# Binder design against a bacterial CSD domain-containing protein

Target sequence: MPTGKVKWYDVEKGFGFLSQDEGEDVYVRSSALPKGVEGLKPGQRVEFGMAAGRRGPQALSLKLLEPPQSVRGGERQGHKESAPQQPRKNPDDLHGMIEDMITLLEATVQPDLRKGKYPDRKMSQRIAEVVRGVARELDH

Starting binder: SLMARMRRMVRERLPDMSPSMQERFLDDFIEFFRRNGGDVEEATDEESQKKVLLNLLLFILEPRLQSQ

A model of the two together, with the target as the first chain:
Amino acid sequence: MPTGKVKWYDVEKGFGFLSQDEGEDVYVRSSALPKGVEGLKPGQRVEFGMAAGRRGPQALSLKLLEPPQSVRGGERQGHKESAPQQPRKNPDDLHGMIEDMITLLEATVQPDLRKGKYPDRKMSQRIAEVVRGVARELDH
Amino acid sequence: SLMARMRRMVRERLPDMSPSMQERFLDDFIEFFRRNGGDVEEATDEESQKKVLLNLLLFILEPRLQSQ
């Protein structure tokens, strides 16, 4: 069975991508998740089946694996992580993401505010999550 | 064309995806946009096309910056 790590997964959209230990990134839809698992977190190790898809391979019957880190590891109460953390983003990638965030703010939020109005609620919530994500990257 | 602009946006921001995965990602966006009341095929003027592209931009960013 192929194994790899969750690259990213979006619960609302119901899909994501896995990096394989060997091979190309593999598409995963929510239907491949184990029962009771609503989503995946970046860095989680997984084992999965693969099927040929019309646009490339996709994951099936995904199983979560424990992190490779030892159970007897000397983790102390000062550690806050209960799941694997994603590696810090490459500075060039973060630069591009921040440029895109600025584009979104200028194109969707600022025009409405200039007119004395708040933007659409759903759009505002989506953009707010992007802003929070960038803030977390800067505060790494 | 709008599709060409959308493909370029995906290619520039997700270059580690193979071309076939980029096309699948784009198909998923089109379906997501339709489920939320949009239609890429009906976006014929610049304003509607800009709306499509801004929604695609969000679709690309959200999972990469997702809160845990």
């Amino acid at each position: 069975m192929p194994t790899g790590k969750v690259k990213w997964y979006d619960v609302e959209k119901g899909f994501g991508f896995l990096s394989q230990d060997e091979g190309e990134d593999v598409y995963v839809r929510s239907s491949a998740l184990p029962k009771g698992v609503e989503g995946l977190k970046p860095g989680q190790r997984v084992e999965f089946g693969m099927a040929a898809g019309r646009r490339g391979p996709q994951a099936l019957s995904l199983k979560l694996l424990e992190p490779p880190q030892s159970v007897r590891g000397g983790e102390r109460q000062g550690h806050k992580e209960s799941a694997p953390q994603q590696p810090r983003k490459n500075p060039d990638d973060l630069h591009g993401m921040i440029e895109d965030m600025i584009t979104l703010l200028e194109a969707t939020v600022q025009p409405d505010l200039r007119k004395g109005k708040y933007p659409d609620r759903k759009m505002s919530q989506r953009i707010a999550e992007v802003v929070r994500g960038v803030a977390r990257e800067l505060d790494h | 064309s709008l599709m060409a602009r959308m493909r370029r946006m995906v290619r520039e921001r997700l270059p580690d995806m193979s071309p076939s995965m980029q096309e699948r990602f784009l198909d998923d966006f089109i379906e997501f946009f339709r489920r939320n009341g949009g239609d890429v095929e009906e976006a014929t003027d610049e304003e509607s096309q800009k709306k499509v592209l801004l929604n695609l931009l969000l679709f690309i960013l959200e999972p990469r910056l997702q809160s845990q």

Every structure and every effect on binding described here comes from computation, not experiment.

## The binder's second and third helices

Problem 1. What is the predicted verdict on L57H/Q68F?

Solution. Strongly detrimental, so the starting binder remains the working design. In helix 3, binder Leu57 rests against target Asp100, Thr103 and Leu104, while Gln68, at the tail, only grazes target Lys41. The variant has no reliable pose. Polar histidine may suit the leucine's site poorly, but the swaps are not separated.

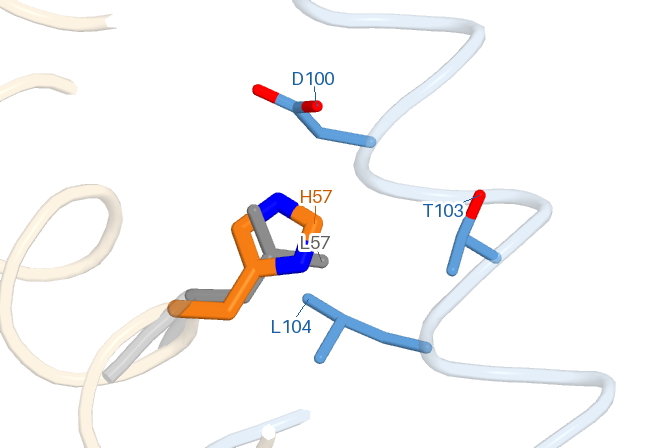
L57H beside target Asp100, Thr103 and Leu104, with the old side chain gray, the new one orange and target residues blue. The close-ups each come from a single predicted structure, whose polar contacts are dashed; some don't hold up in repeat predictions, and the text doesn't count them.

Problem 2. Suppose R24F/Q66Y were present. Would predicted binding be poorer?

Solution. Yes, poorer. In helix 2, Phe24 retains the arginine's packing against target Tyr27 and Arg55 but cannot hydrogen-bond to Gln58. In helix 3, Tyr66 trades a hydrogen bond to the backbone of target Tyr9 for contact with Pro42. Either lost bond could matter.

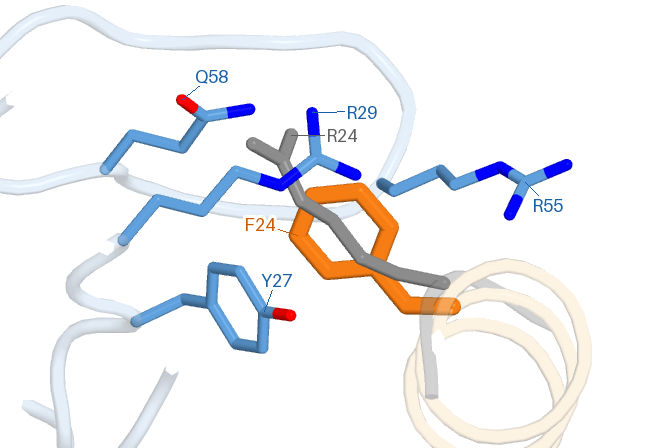
R24F with target Tyr27, Arg29, Arg55 and Gln58.

Problem 3. Is the binder predicted to bind better with P63Y/L65Q?

Solution. Yes, better, and both helix 3 swaps enter the working design. Binder Pro63 touched target Trp8 and Asp10; tyrosine lies against Trp8 and Phe17, a natural aromatic match. Binder Leu65 packed against target Met97, Gly133 and Val134; glutamine keeps Gly133 and hydrogen-bonds to the backbone of Glu129 and Val130. Neither swap can be credited alone.

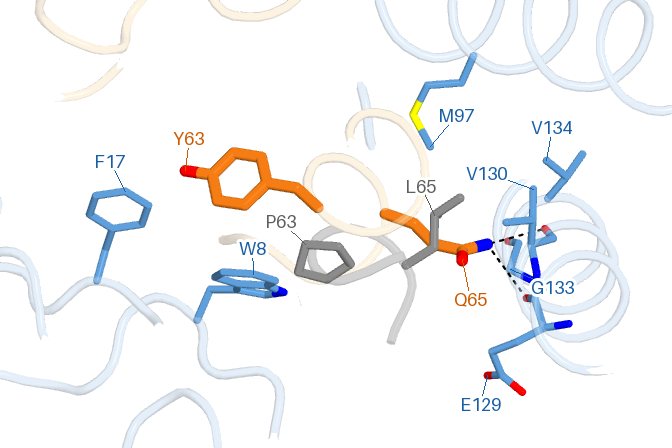
P63Y/L65Q with target Trp8, Phe17, Met97, Glu129, Val130, Gly133 and Val134.

## Polar positions at the interface

Problem 4. Is the D28G variant predicted to be better, worse or the same as the working design?

Solution. Much better, and it is kept. In helix 2, Asp28 touched target Phe15, hydrogen-bonded to Tyr27 and formed a salt bridge with Arg29. Glycine merely brushes Phe15, but binder Glu31 takes over the bridge and binder Arg35 bonds to the backbone of target Lys13. Removing a charged group from this aromatic surface may let the helix settle more comfortably.

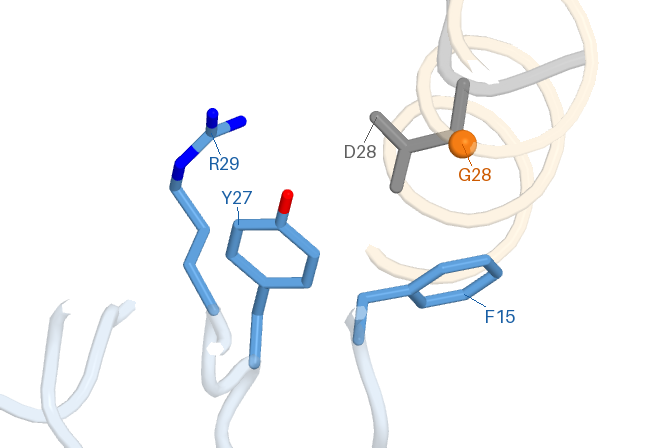
D28G with target Phe15, Tyr27 and Arg29.

Problem 5. True or false: Q65E is predicted to outperform the working design.

Solution. False, it underperforms. Glutamate gains a salt bridge with target Arg136 but sits near the like charge of Glu129. Lacking glutamine's amide, it cannot donate hydrogen bonds to the target backbone. Together with the backbone bonds lost by binder Arg64, these costs probably outweigh the bridge.

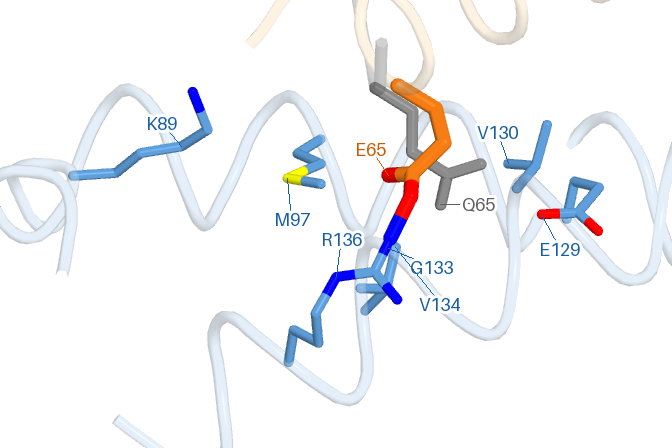
Q65E with target Glu129, Val130, Gly133, Arg136 and nearby residues.

Problem 6. What is the predicted verdict on Q66V?

Solution. Neutral, so glutamine stays. Binder Gln66 now hydrogen-bonds to target Trp8, whereas valine bonds through its backbone to target Gln86. The Trp8 bond seems dispensable.

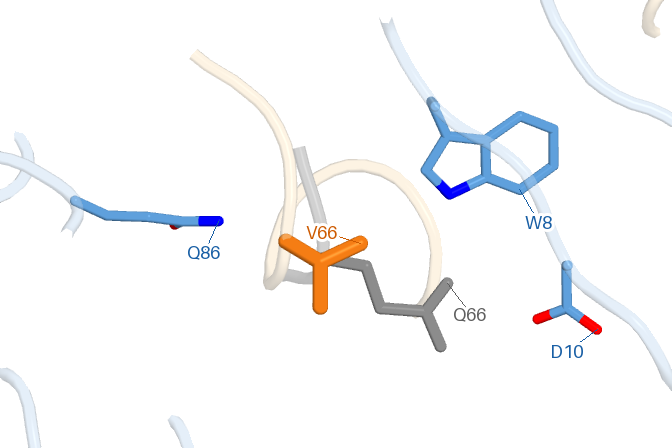
Q66V with target Trp8, Asp10 and Gln86.

Problem 7. Suppose D27E were present. Would modelled binding suffer?

Solution. No, it is about as good as before, and aspartate stays. The longer side chain loses helix 2's salt bridge from this position to target Arg55, leaving only faint contact. That bridge apparently adds little.

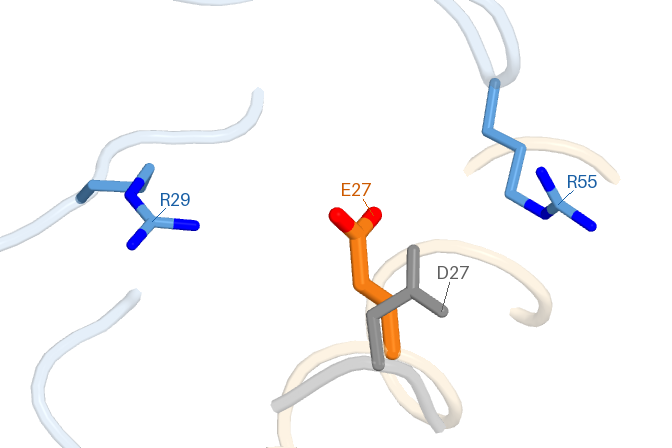
D27E with target Arg29 and Arg55.

## Around the target's loops and aromatic strands

Problem 8. Does F32I improve predicted binding?

Solution. No, it worsens it. In helix 2, Phe32 spans target Lys13 and Arg126, while isoleucine reaches only Lys13. Binder Arg35 also loses its bonds to the backbone of target Glu12 and Lys13. A broad ring probably fits between these long, positively charged side chains better than a short, branched group.

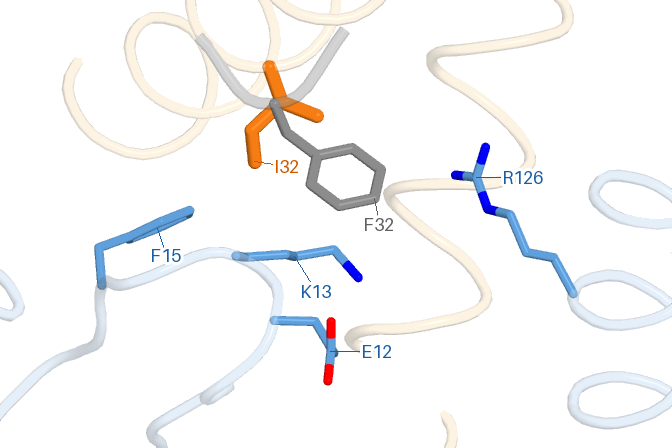
F32I with target Glu12, Lys13, Phe15 and Arg126.

Problem 9. Does R24Y make predicted binding better, worse or the same?

Solution. Better, and it joins the working design. Like arginine, tyrosine packs against target Tyr27 and Arg55 and hydrogen-bonds to the backbone of Arg55 and Gly56. It gives up the Gln58 bond but adds one to the Arg54 backbone and packs against Gly56. An uncharged ring with a hydroxyl, which the earlier phenylalanine lacked, seems suited to this positively charged loop.

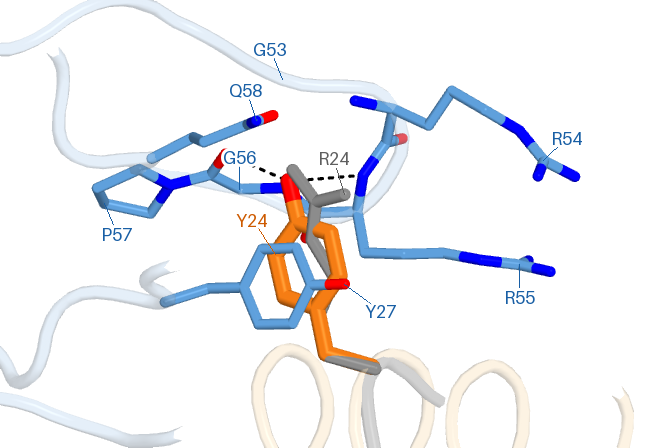
R24Y with target Tyr27 and the stretch from Gly53 to Gln58.

Problem 10. True or false: S67I would beat the working design in predicted binding.

Solution. False, the two tie, and serine stays. In the binder's tail, both residues bond through their backbone to target Lys89. Isoleucine adds contact with target Trp8, without evident benefit.

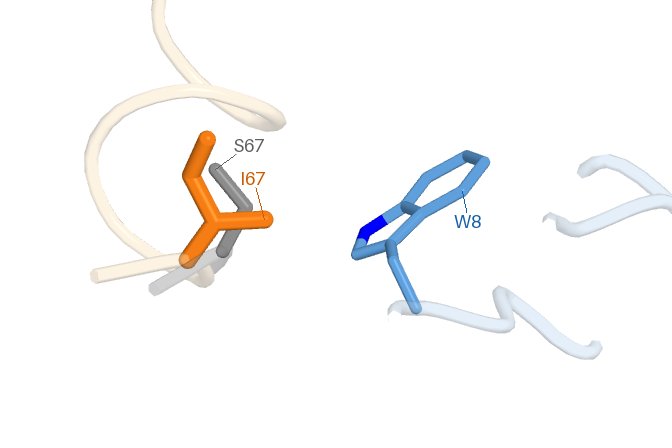
S67I beside target Trp8.

Problem 11. What is the predicted verdict on M17K/L61H?

Solution. Detrimental. In a binder loop, Lys17 keeps methionine's contact with target Phe17 but brings positive charge near target Lys7. In helix 3, His61 keeps leucine's contacts with target Met97 and Val130 but loses Asp100, and binder Arg64, Gln65 and Ser67 lose hydrogen bonds. Charge repulsion, a polar ring in a greasy site, or both could be responsible.

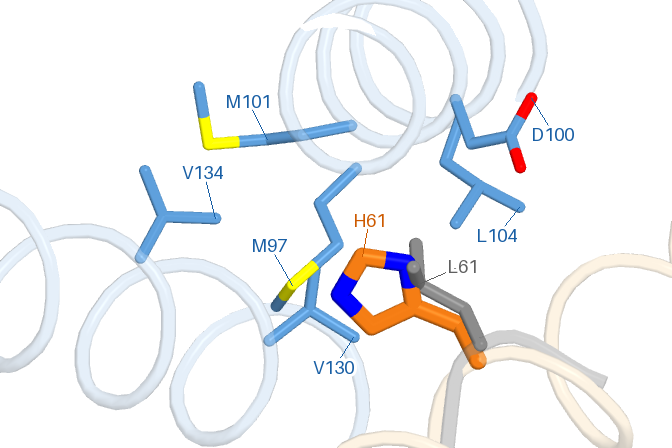
L61H with target Met97, Asp100, Val130 and nearby residues.

Problem 12. Suppose F32W were present. Would the binder be expected to bind more weakly?

Solution. No, about as well, so phenylalanine stays. Tryptophan loses contact with target Glu12 but still spans Lys13 and Arg126. Set beside isoleucine, this suggests that an aromatic ring reaching both is what counts.

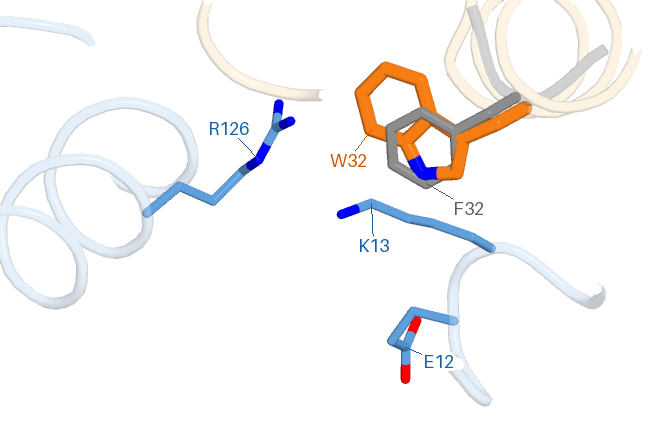
F32W with target Glu12, Lys13 and Arg126.

## Helix 3 and the target's Arg55 loop

Problem 13. Is computed binding better with F59A?

Solution. No, about the same, and the swap is not kept. In helix 3, Phe59 lies against target Lys13 and Phe15, whereas alanine just grazes Lys13 and Arg126. New contacts may compensate: binder Tyr24 reaches target Phe17, and binder Phe25 reaches target Trp8.

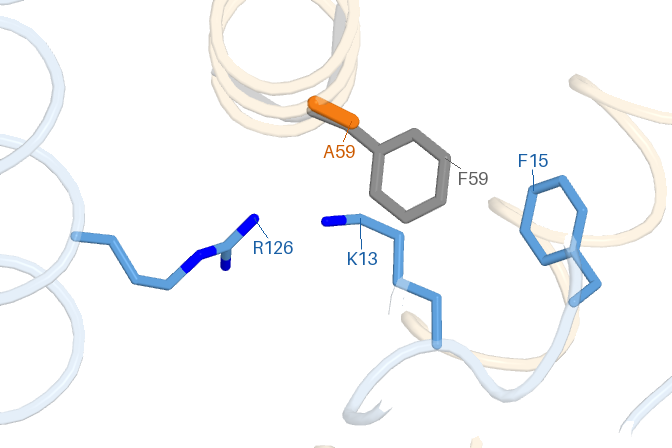
F59A with target Lys13, Phe15 and Arg126.

Problem 14. Is L58Q/E62D predicted to be better, worse or the same?

Solution. Worse. In helix 3, Leu58 nestles among target Leu104, Met123, Arg126 and Ile127; polar glutamine keeps only Arg126. Shortening binder Glu62 to aspartate breaks its salt bridges with target Lys13 and Arg126. Binder Phe32, Leu57 and Leu61 also lose contacts. Either swap could explain the decline.

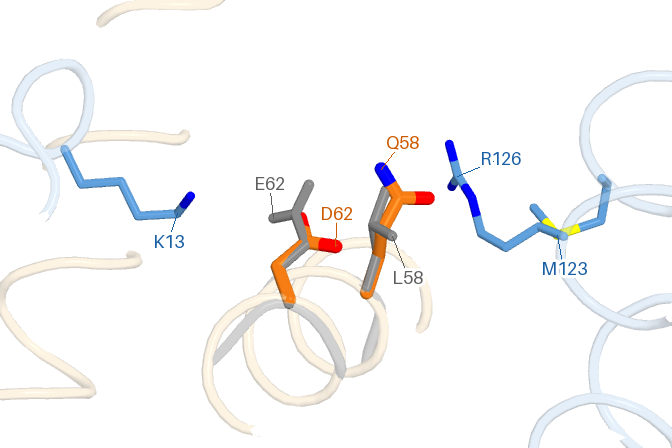
L58Q/E62D with target Lys13, Met123 and Arg126, the old binder laid onto the new pose.

Problem 15. True or false: L54A is expected to outperform the working design.

Solution. False, they are about level, and leucine stays. In helix 3, Leu54 covers target Ala107 and Thr108, which alanine hardly reaches. Although a few other contacts also slip, bulk here seems optional.

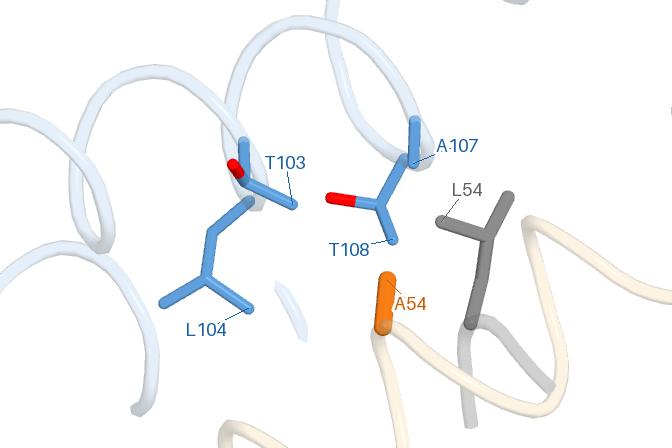
L54A with target Thr103, Leu104, Ala107 and Thr108.

Problem 16. What is the predicted verdict on Y24N/R35Y?

Solution. Strongly detrimental. Binder Asn24 keeps contact with target Tyr27 and a bond to the Arg55 backbone, but loses tyrosine's packing on Arg55 and Gly56 and its bonds to Arg54 and Gly56. Further along helix 2, Tyr35 finds no stable partner, whereas arginine bonded to the backbone of target Glu12 and Lys13. The grip on both target loops loosens, and the blame cannot be divided.

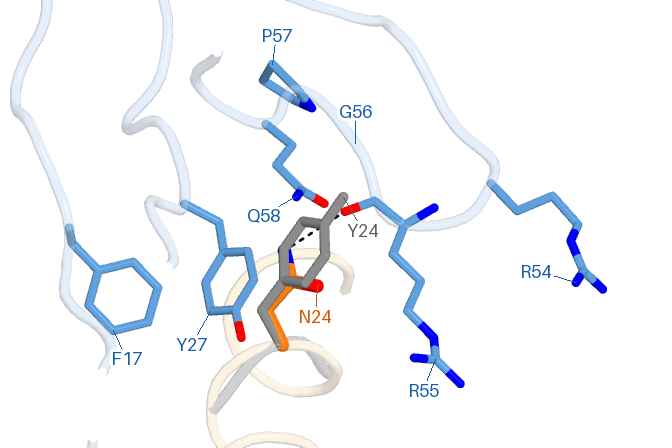
Y24N with target Phe17, Tyr27 and the stretch from Arg54 to Gln58.

## What this target wants from a binder

The best design carries R24Y/D28G/P63Y/L65Q. It has a confidently modelled interface and is predicted to bind far better than the starting binder.

Final sequence: SLMARMRRMVRERLPDMSPSMQEYFLDGFIEFFRRNGGDVEEATDEESQKKVLLNLLLFILEYRQQSQ

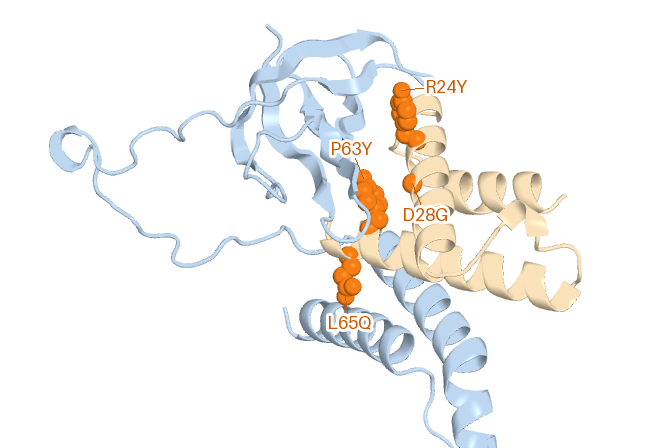
The final complex, with the target pale blue, the binder pale orange and side chains that differ from the start as orange spheres.

On binder helix 2, the predictions favor tyrosine at 24 for the target's Arg54–Gly56 loop, glycine rather than aspartate at 28, and an aromatic ring at 32 between target Lys13 and Arg126. On helix 3, they favor Tyr63, against target Trp8 and Phe17, together with a neutral Gln65.

They also favor keeping binder Leu57, Leu58 and Leu61 against the target's helices, Glu62 for its salt bridges and Arg35 for its backbone bonds, though these were changed only in paired swaps. Binder positions 27, 54, 59, 66 and 67 each tolerate the swap tried.

The predictions argue against isoleucine at 32, negative charge at 65 and, less certainly, polar replacements for those three leucines. A salt bridge alone is no reason to choose a residue: the large predicted gain at binder position 28 comes from removing a side chain that formed one.